The starting design was an 88-residue helical minibinder set against a G8 domain-containing protein from Phaeodactylibacter sp.

Target sequence: MKNAILFSFFALFSCTTFAQNTWNGGTPGHEADWMEARNWSQQRVPGWNDNVVIPHLWHNNYPEIRTAVPAIAHLEVEGGARLAIKADGYLPINGSSTFNSGILLTGKIHNEGVLAITHTAQSAVDGNLANLAMQNNGRFTSDDQQSAYAYNGRR

Starting binder: SAAKLSLLRRYGRSLAVVAVQNKDEPEIEELVKSAAKPFAKKMGGKDPEKVDKAVEEVVKRAKAKPLSKDEQKKLFDEHADAYVKAVQ

Modelled complex:
Amino acid sequence: MKNAILFSFFALFSCTTFAQNTWNGGTPGHEADWMEARNWSQQRVPGWNDNVVIPHLWHNNYPEIRTAVPAIAHLEVEGGARLAIKADGYLPINGSSTFNSGILLTGKIHNEGVLAITHTAQSAVDGNLANLAMQNNGRFTSDDQQSAYAYNGRR
Amino acid sequence: SAAKLSLLRRYGRSLAVVAVQNKDEPEIEELVKSAAKPFAKKMGGKDPEKVDKAVEEVVKRAKAKPLSKDEQKKLFDEHADAYVKAVQ
Repeated sequence: MKNAILFSFFALFSCTTFAQNTWNGGTPGHEADWMEARNWSQQRVPGWNDNVVIPHLWHNNYPEIRTAVPAIAHLEVEGGARLAIKADGYLPINGSSTFNSGILLTGKIHNEGVLAITHTAQSAVDGNLANLAMQNNGRFTSDDQQSAYAYNGRR
Repeated sequence: SAAKLSLLRRYGRSLAVVAVQNKDEPEIEELVKSAAKPFAKKMGGKDPEKVDKAVEEVVKRAKAKPLSKDEQKKLFDEHADAYVKAVQ
């Protein structure tokens, strides 16, 4: 299917299968704007081939997603870090067999919009502490039915 | 592989940040262990007691005294190293 074809394509060009794109934040006037290229280590908005890392920061400029953003391959939200998806926000995560999950979540996600994982190798979300990781007031969807129920007591 | 070790180290560092930021949370040591051990097993770890000991040490140090920013950064890196060693 699409993920198998995409994986085969990446395998053929495997020297640089996925780039790591790390959130820095703090661009004046756009401090938390996911769509601001200057907020990212790669100096571009994350795309389909990116492993996105939101690290623990000593300032308070964590990303906010307020629109549909380009799909990414994988998301890491480190301990002490957070991600906010506002009501009009939409984050699609394609997943990859290269990563054990769609999201490695030690930090926190506050989702009021849409968080969608369309393909995963094993599970939608990995690494999280049971009671501390996600406040889900929006829609969370994944191929892993168990993860969808675990993060939203109702569908 | 180098990518797998980098991921393991980042995860270990993340656990240390959580331990420090939530040092006063009831049962923080057990909460961190509950995440640390399953992840370690997925990454090929075969000795959950080594993982438990690493978590116990970082939580002990997080609780022992207030830590400056530089002391916290050092603790995070030291736990990342300890977690990698406990999983290998």

Helix 1 of the binder lay across the target's strand residues E76 and L104 and the neighbouring loops. Helix 2 met target L104, D126 and L129, while helix 4 gathered around W58 in another target loop. All structures and effects on binding described here were computed, not measured.

## Position 11

With Y to W at position 11, the binder's predicted hold on the target was much weaker. In helix 1, the tyrosine had packed against target L104 and G127 and hydrogen-bonded to the G127 backbone. The variant could not be placed reliably, but tryptophan is bulkier and lacks the hydroxyl, so it may have fitted poorly.

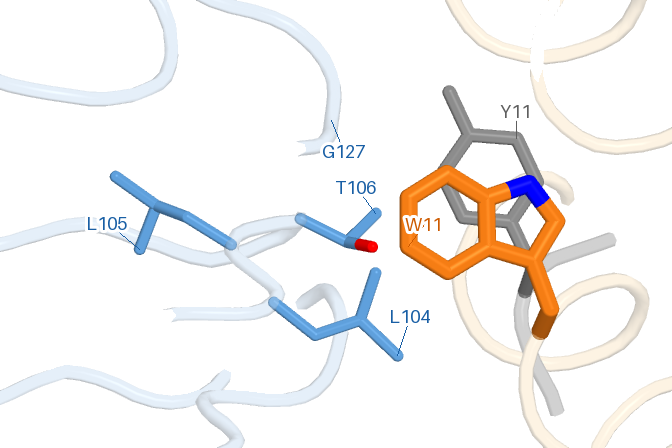
Y to W at position 11 near target L104, T106 and G127, with the old side chain gray, the new one orange and target residues blue. Each close-up shows one of several predicted models, with close polar atoms joined by dashes; only those that persist from model to model count as bonds in the text.

## Position 39

When F to W at position 39 was introduced, predicted binding stayed about the same. This helix 2 residue kept its packing on target L104 but lost D126, while binder R10 gained a hydrogen bond to target Q20. Either aromatic ring seemed able to cover the leucine.

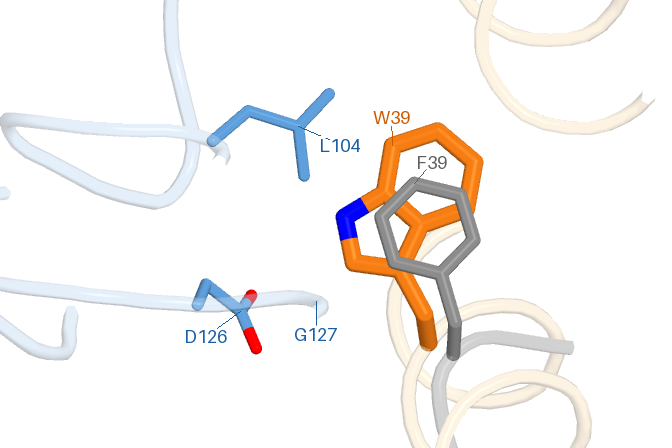
F to W at position 39 beside target L104, D126 and G127.

## Position 76

The replacement F to T at position 76 greatly impaired modelled binding. The phenylalanine in helix 4 had rested against target W58, whereas threonine made no lasting contact, probably being too short. New packing between binder L31 and target L132 did not compensate.

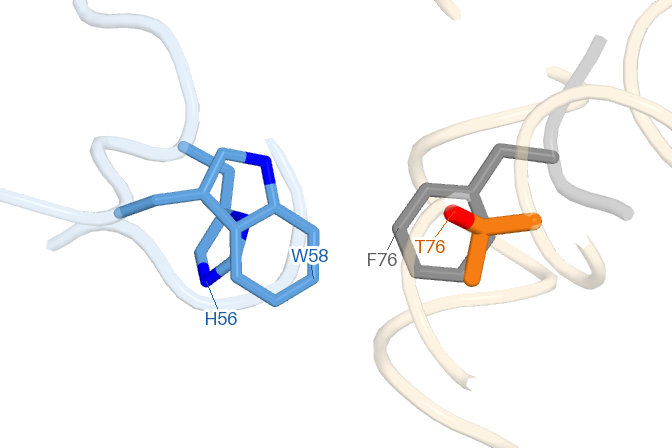
F to T at position 76 with target H56 and W58.

## Position 73

With K to D at position 73, expected affinity held roughly level. Like the lysine, aspartate packed on target W58 from helix 4, and it added a hydrogen bond there. Charge apparently mattered little at this spot.

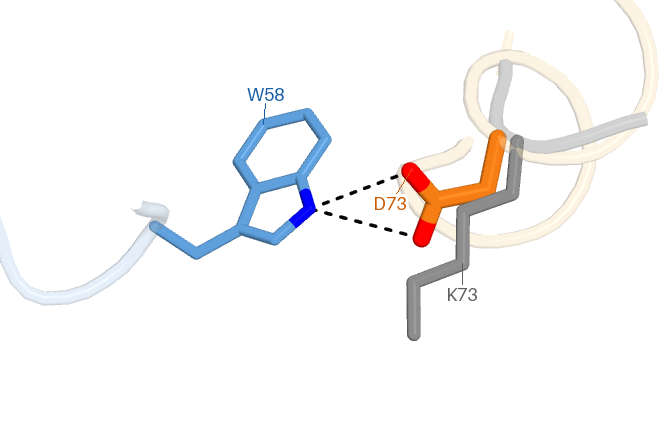
K to D at position 73 beside target W58.

## Position 14

By the model's reckoning, S to G at position 14 made a stronger binder, which became the best design so far. Serine in helix 1 had packed on target E78 and T106 and hydrogen-bonded to the G79 backbone; glycine only grazed G79 and T106. Meanwhile, binder R10 gained a hydrogen bond to target Q20 and packing on V53. Removing the side chain may have let the helix settle more comfortably.

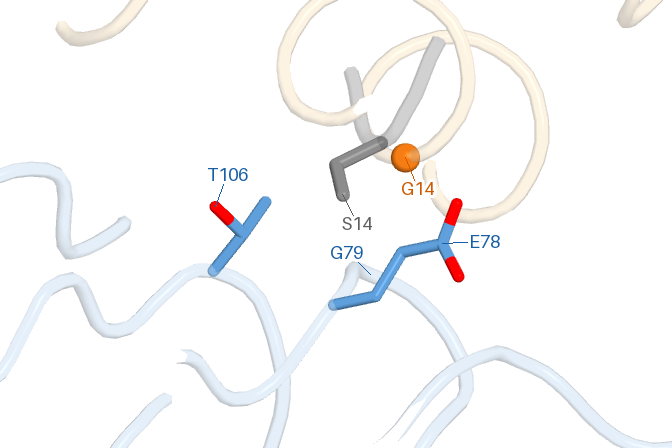
S to G at position 14 facing target E78, G79 and T106.

## Position 69

In the variant with K to M at position 69, the predicted hold was stronger, and this replacement was also kept. Both side chains packed on target W58 from helix 4. Methionine offers similar reach without a charge, which plausibly suited the indole ring better.

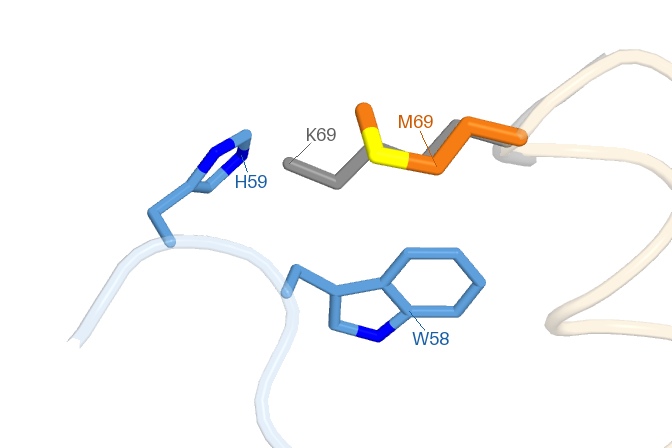
K to M at position 69 near target W58 and H59.

## Positions 10, 11 and 69

When R to E at position 10, Y to F at position 11 and M to G at position 69 were introduced together, predicted binding weakened sharply, and no reliable pose emerged. Glutamate put a negative charge where arginine had formed a salt bridge with target E76. Phenylalanine lacked the hydroxyl that probably bonded to target G127, and glycine had no side chain to offer target W58. Any of these could have contributed.

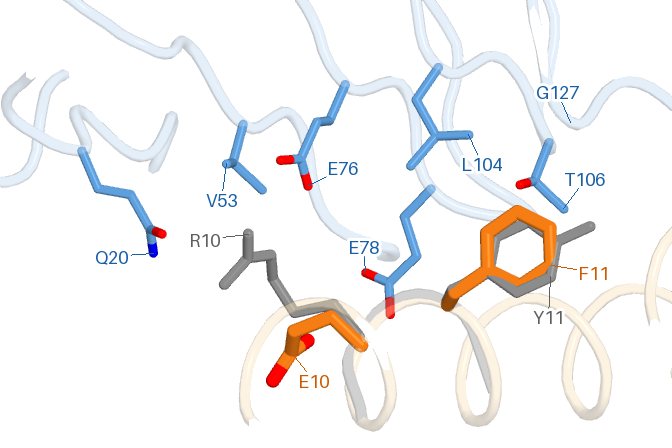
R to E at position 10 and Y to F at position 11, laid onto the earlier pose, near target Q20, E76, L104 and G127.

## Positions 17, 22 and 39

Combining V to R at position 17, N to D at position 22 and F to S at position 39 severely impaired modelled binding and left the pose uncertain. The valine had packed on target H56 and G79, the phenylalanine on L104, and the asparagine had just brushed L132. Trading two hydrophobic side chains for polar ones was a likely cause, though no replacement was tested alone.

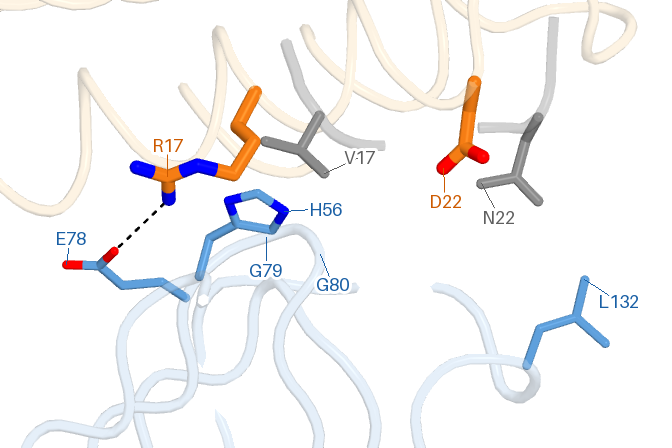
V to R at position 17 and N to D at position 22 near target H56, G79 and L132.

## Position 57

With E to D at position 57, expected affinity fell. Neither residue, in helix 3, made a persistent contact with the target, so the interface offered no explanation.

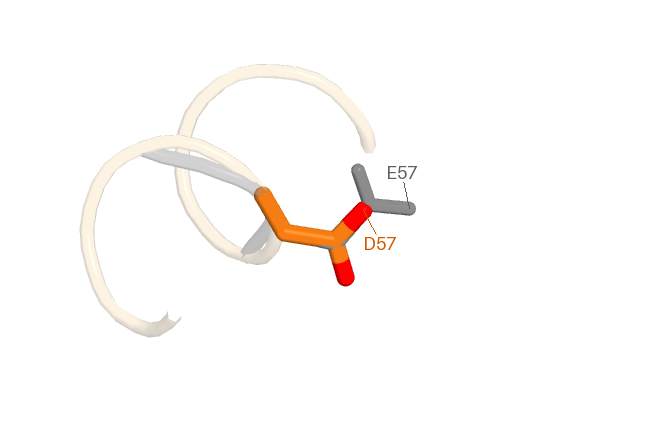
E to D at position 57, with the old binder laid onto the new pose and no target residue close enough to draw.

## Positions 38, 42 and 57

The model rated the variant with P to K at position 38, K to R at position 42 and E to D at position 57 a stronger binder, and all three were carried forward. In helix 2, arginine kept the lysine's packing and salt bridge with target D126 and also reached N100, although binder R10 lost its bond to target Q20. Positions 38 and 57 made no steady target contact before or after. Since D57 alone had been unfavourable, the gain probably came from the arginine's wider reach, from removing a helical proline, or from both.

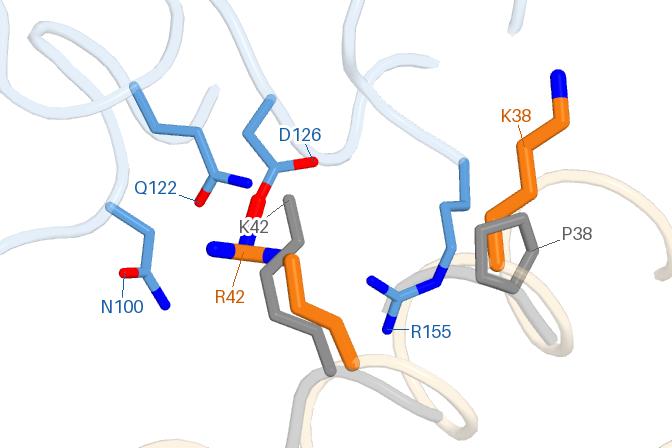
K to R at position 42 and P to K at position 38 with target N100, Q122, D126 and R155.

## Position 38

In the variant with K to D at position 38, the predicted hold was weaker than in the best design so far. Neither side chain engaged the target steadily, but binder Y11 lost its packing and hydrogen bond with target G127. Binder R10 regained target Q20 and binder V18 packed on target L129, without making up the difference. The effect seemed indirect.

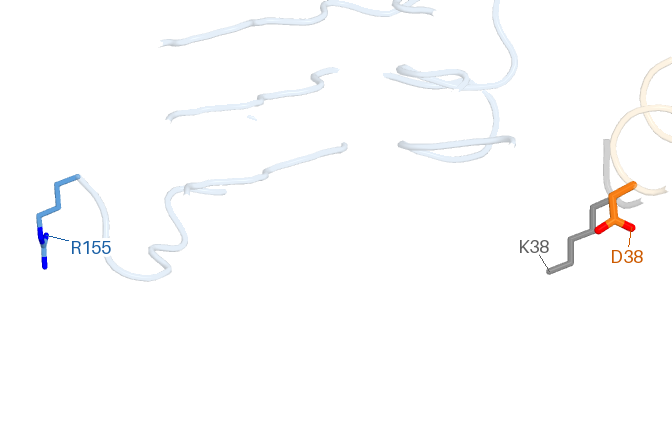
K to D at position 38 with target R155.

## Position 31

When L to P at position 31 was introduced, modelled binding weakened. Leucine had lightly touched target L129, A130 and L132, and proline only brushed L129. Proline may also have distorted helix 2, since it cannot donate a backbone hydrogen bond. Added contacts from binder L7 to target L104 and binder R10 to target Q20 did not rescue it.

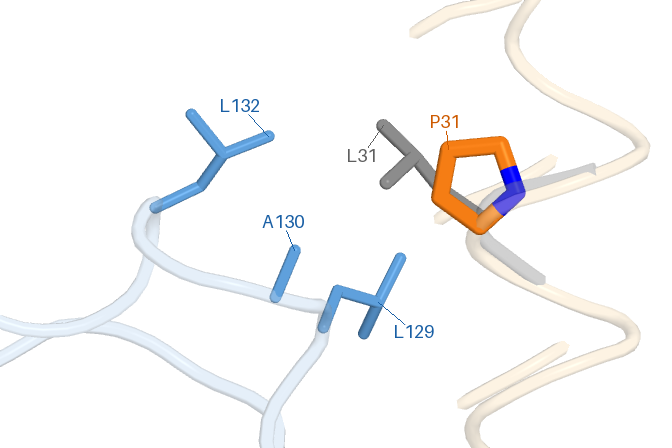
L to P at position 31 near target L129, A130 and L132.

## Positions 7, 13 and 21

Together, L to F at position 7, R to M at position 13 and Q to E at position 21 greatly impaired predicted binding. All sat in helix 1 and had made only glancing contacts. Phenylalanine now packed on target E76 and L104, methionine lost the arginine's touch on target H56 and W58, and glutamate still skimmed target H56 and G80. These shifts did not explain so large a drop, though the helix had also become less positive near the target's glutamates.

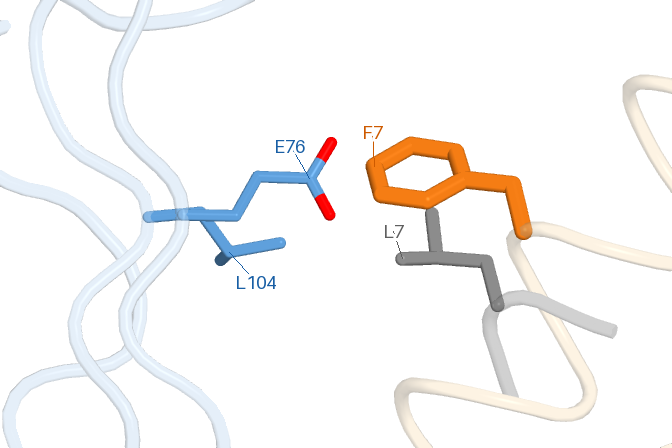
L to F at position 7 beside target E76 and L104.

## Position 11 revisited

With Y to W at position 11, now in the best design so far, expected affinity again fell steeply. This time there was a pose to inspect. Tryptophan still packed on target L104 and G127 but lost T106 and the hydrogen bond to the G127 backbone. Binder R42 and Q72 also lost packing on target D126 and W58 respectively, while binder R10 gained a salt bridge to target E78. The larger ring may have nudged the whole binder out of position.

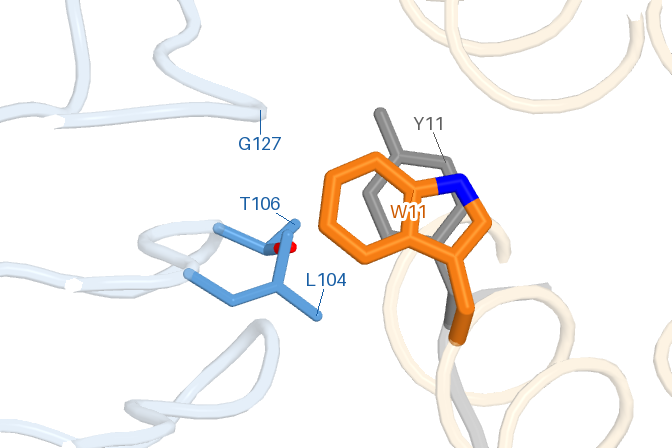
Y to W at position 11 against target L104, T106 and G127.

## Position 14 revisited

By the model's reckoning, G to S at position 14 made a weaker binder. Serine recovered its packing on target E78 and T106 and its hydrogen bond to the G79 backbone, and binder V18 packed on target L129. Glycine had thus been preferred in both directions, suggesting that room here was worth more than the extra contacts.

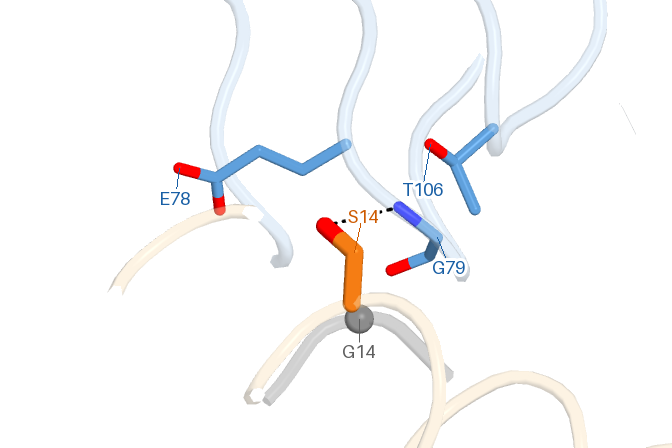
G to S at position 14 facing target E78, G79 and T106.

## The resulting design

The best design overall carried G14, K38, R42, D57 and M69. It had a confidently modelled interface and was predicted to bind far better than the starting design.

Final binder: SAAKLSLLRRYGRGLAVVAVQNKDEPEIEELVKSAAKKFAKRMGGKDPEKVDKAVEDVVKRAKAKPLSMDEQKKLFDEHADAYVKAVQ

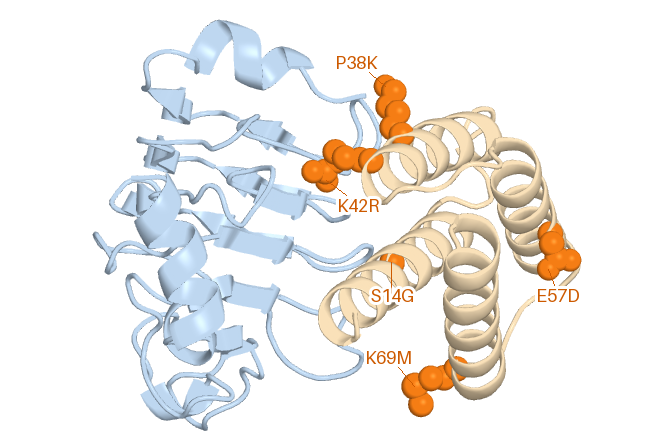
The whole final complex, with the target pale blue, the binder pale orange and side chains that differ from the start as orange spheres.

The predictions favored a binder with tyrosine at position 11, covering target L104 and T106 and bonding to the G127 backbone, and glycine at 14. Target W58 was best served by methionine at binder position 69 and phenylalanine at 76, with either charge tolerated at 73. Either aromatic tried at binder position 39 suited target L104. Binder R10 and R42 paired with target E76 and D126, and small hydrophobic residues at 17, 18, 32 and 35 met the loops around target G79 and L129, though none of these was tested alone.

The predictions argued against tryptophan at binder position 11, serine at 14, a short polar residue at 76, proline at 31 and aspartate at 38, and against assuming that an added contact meant tighter binding.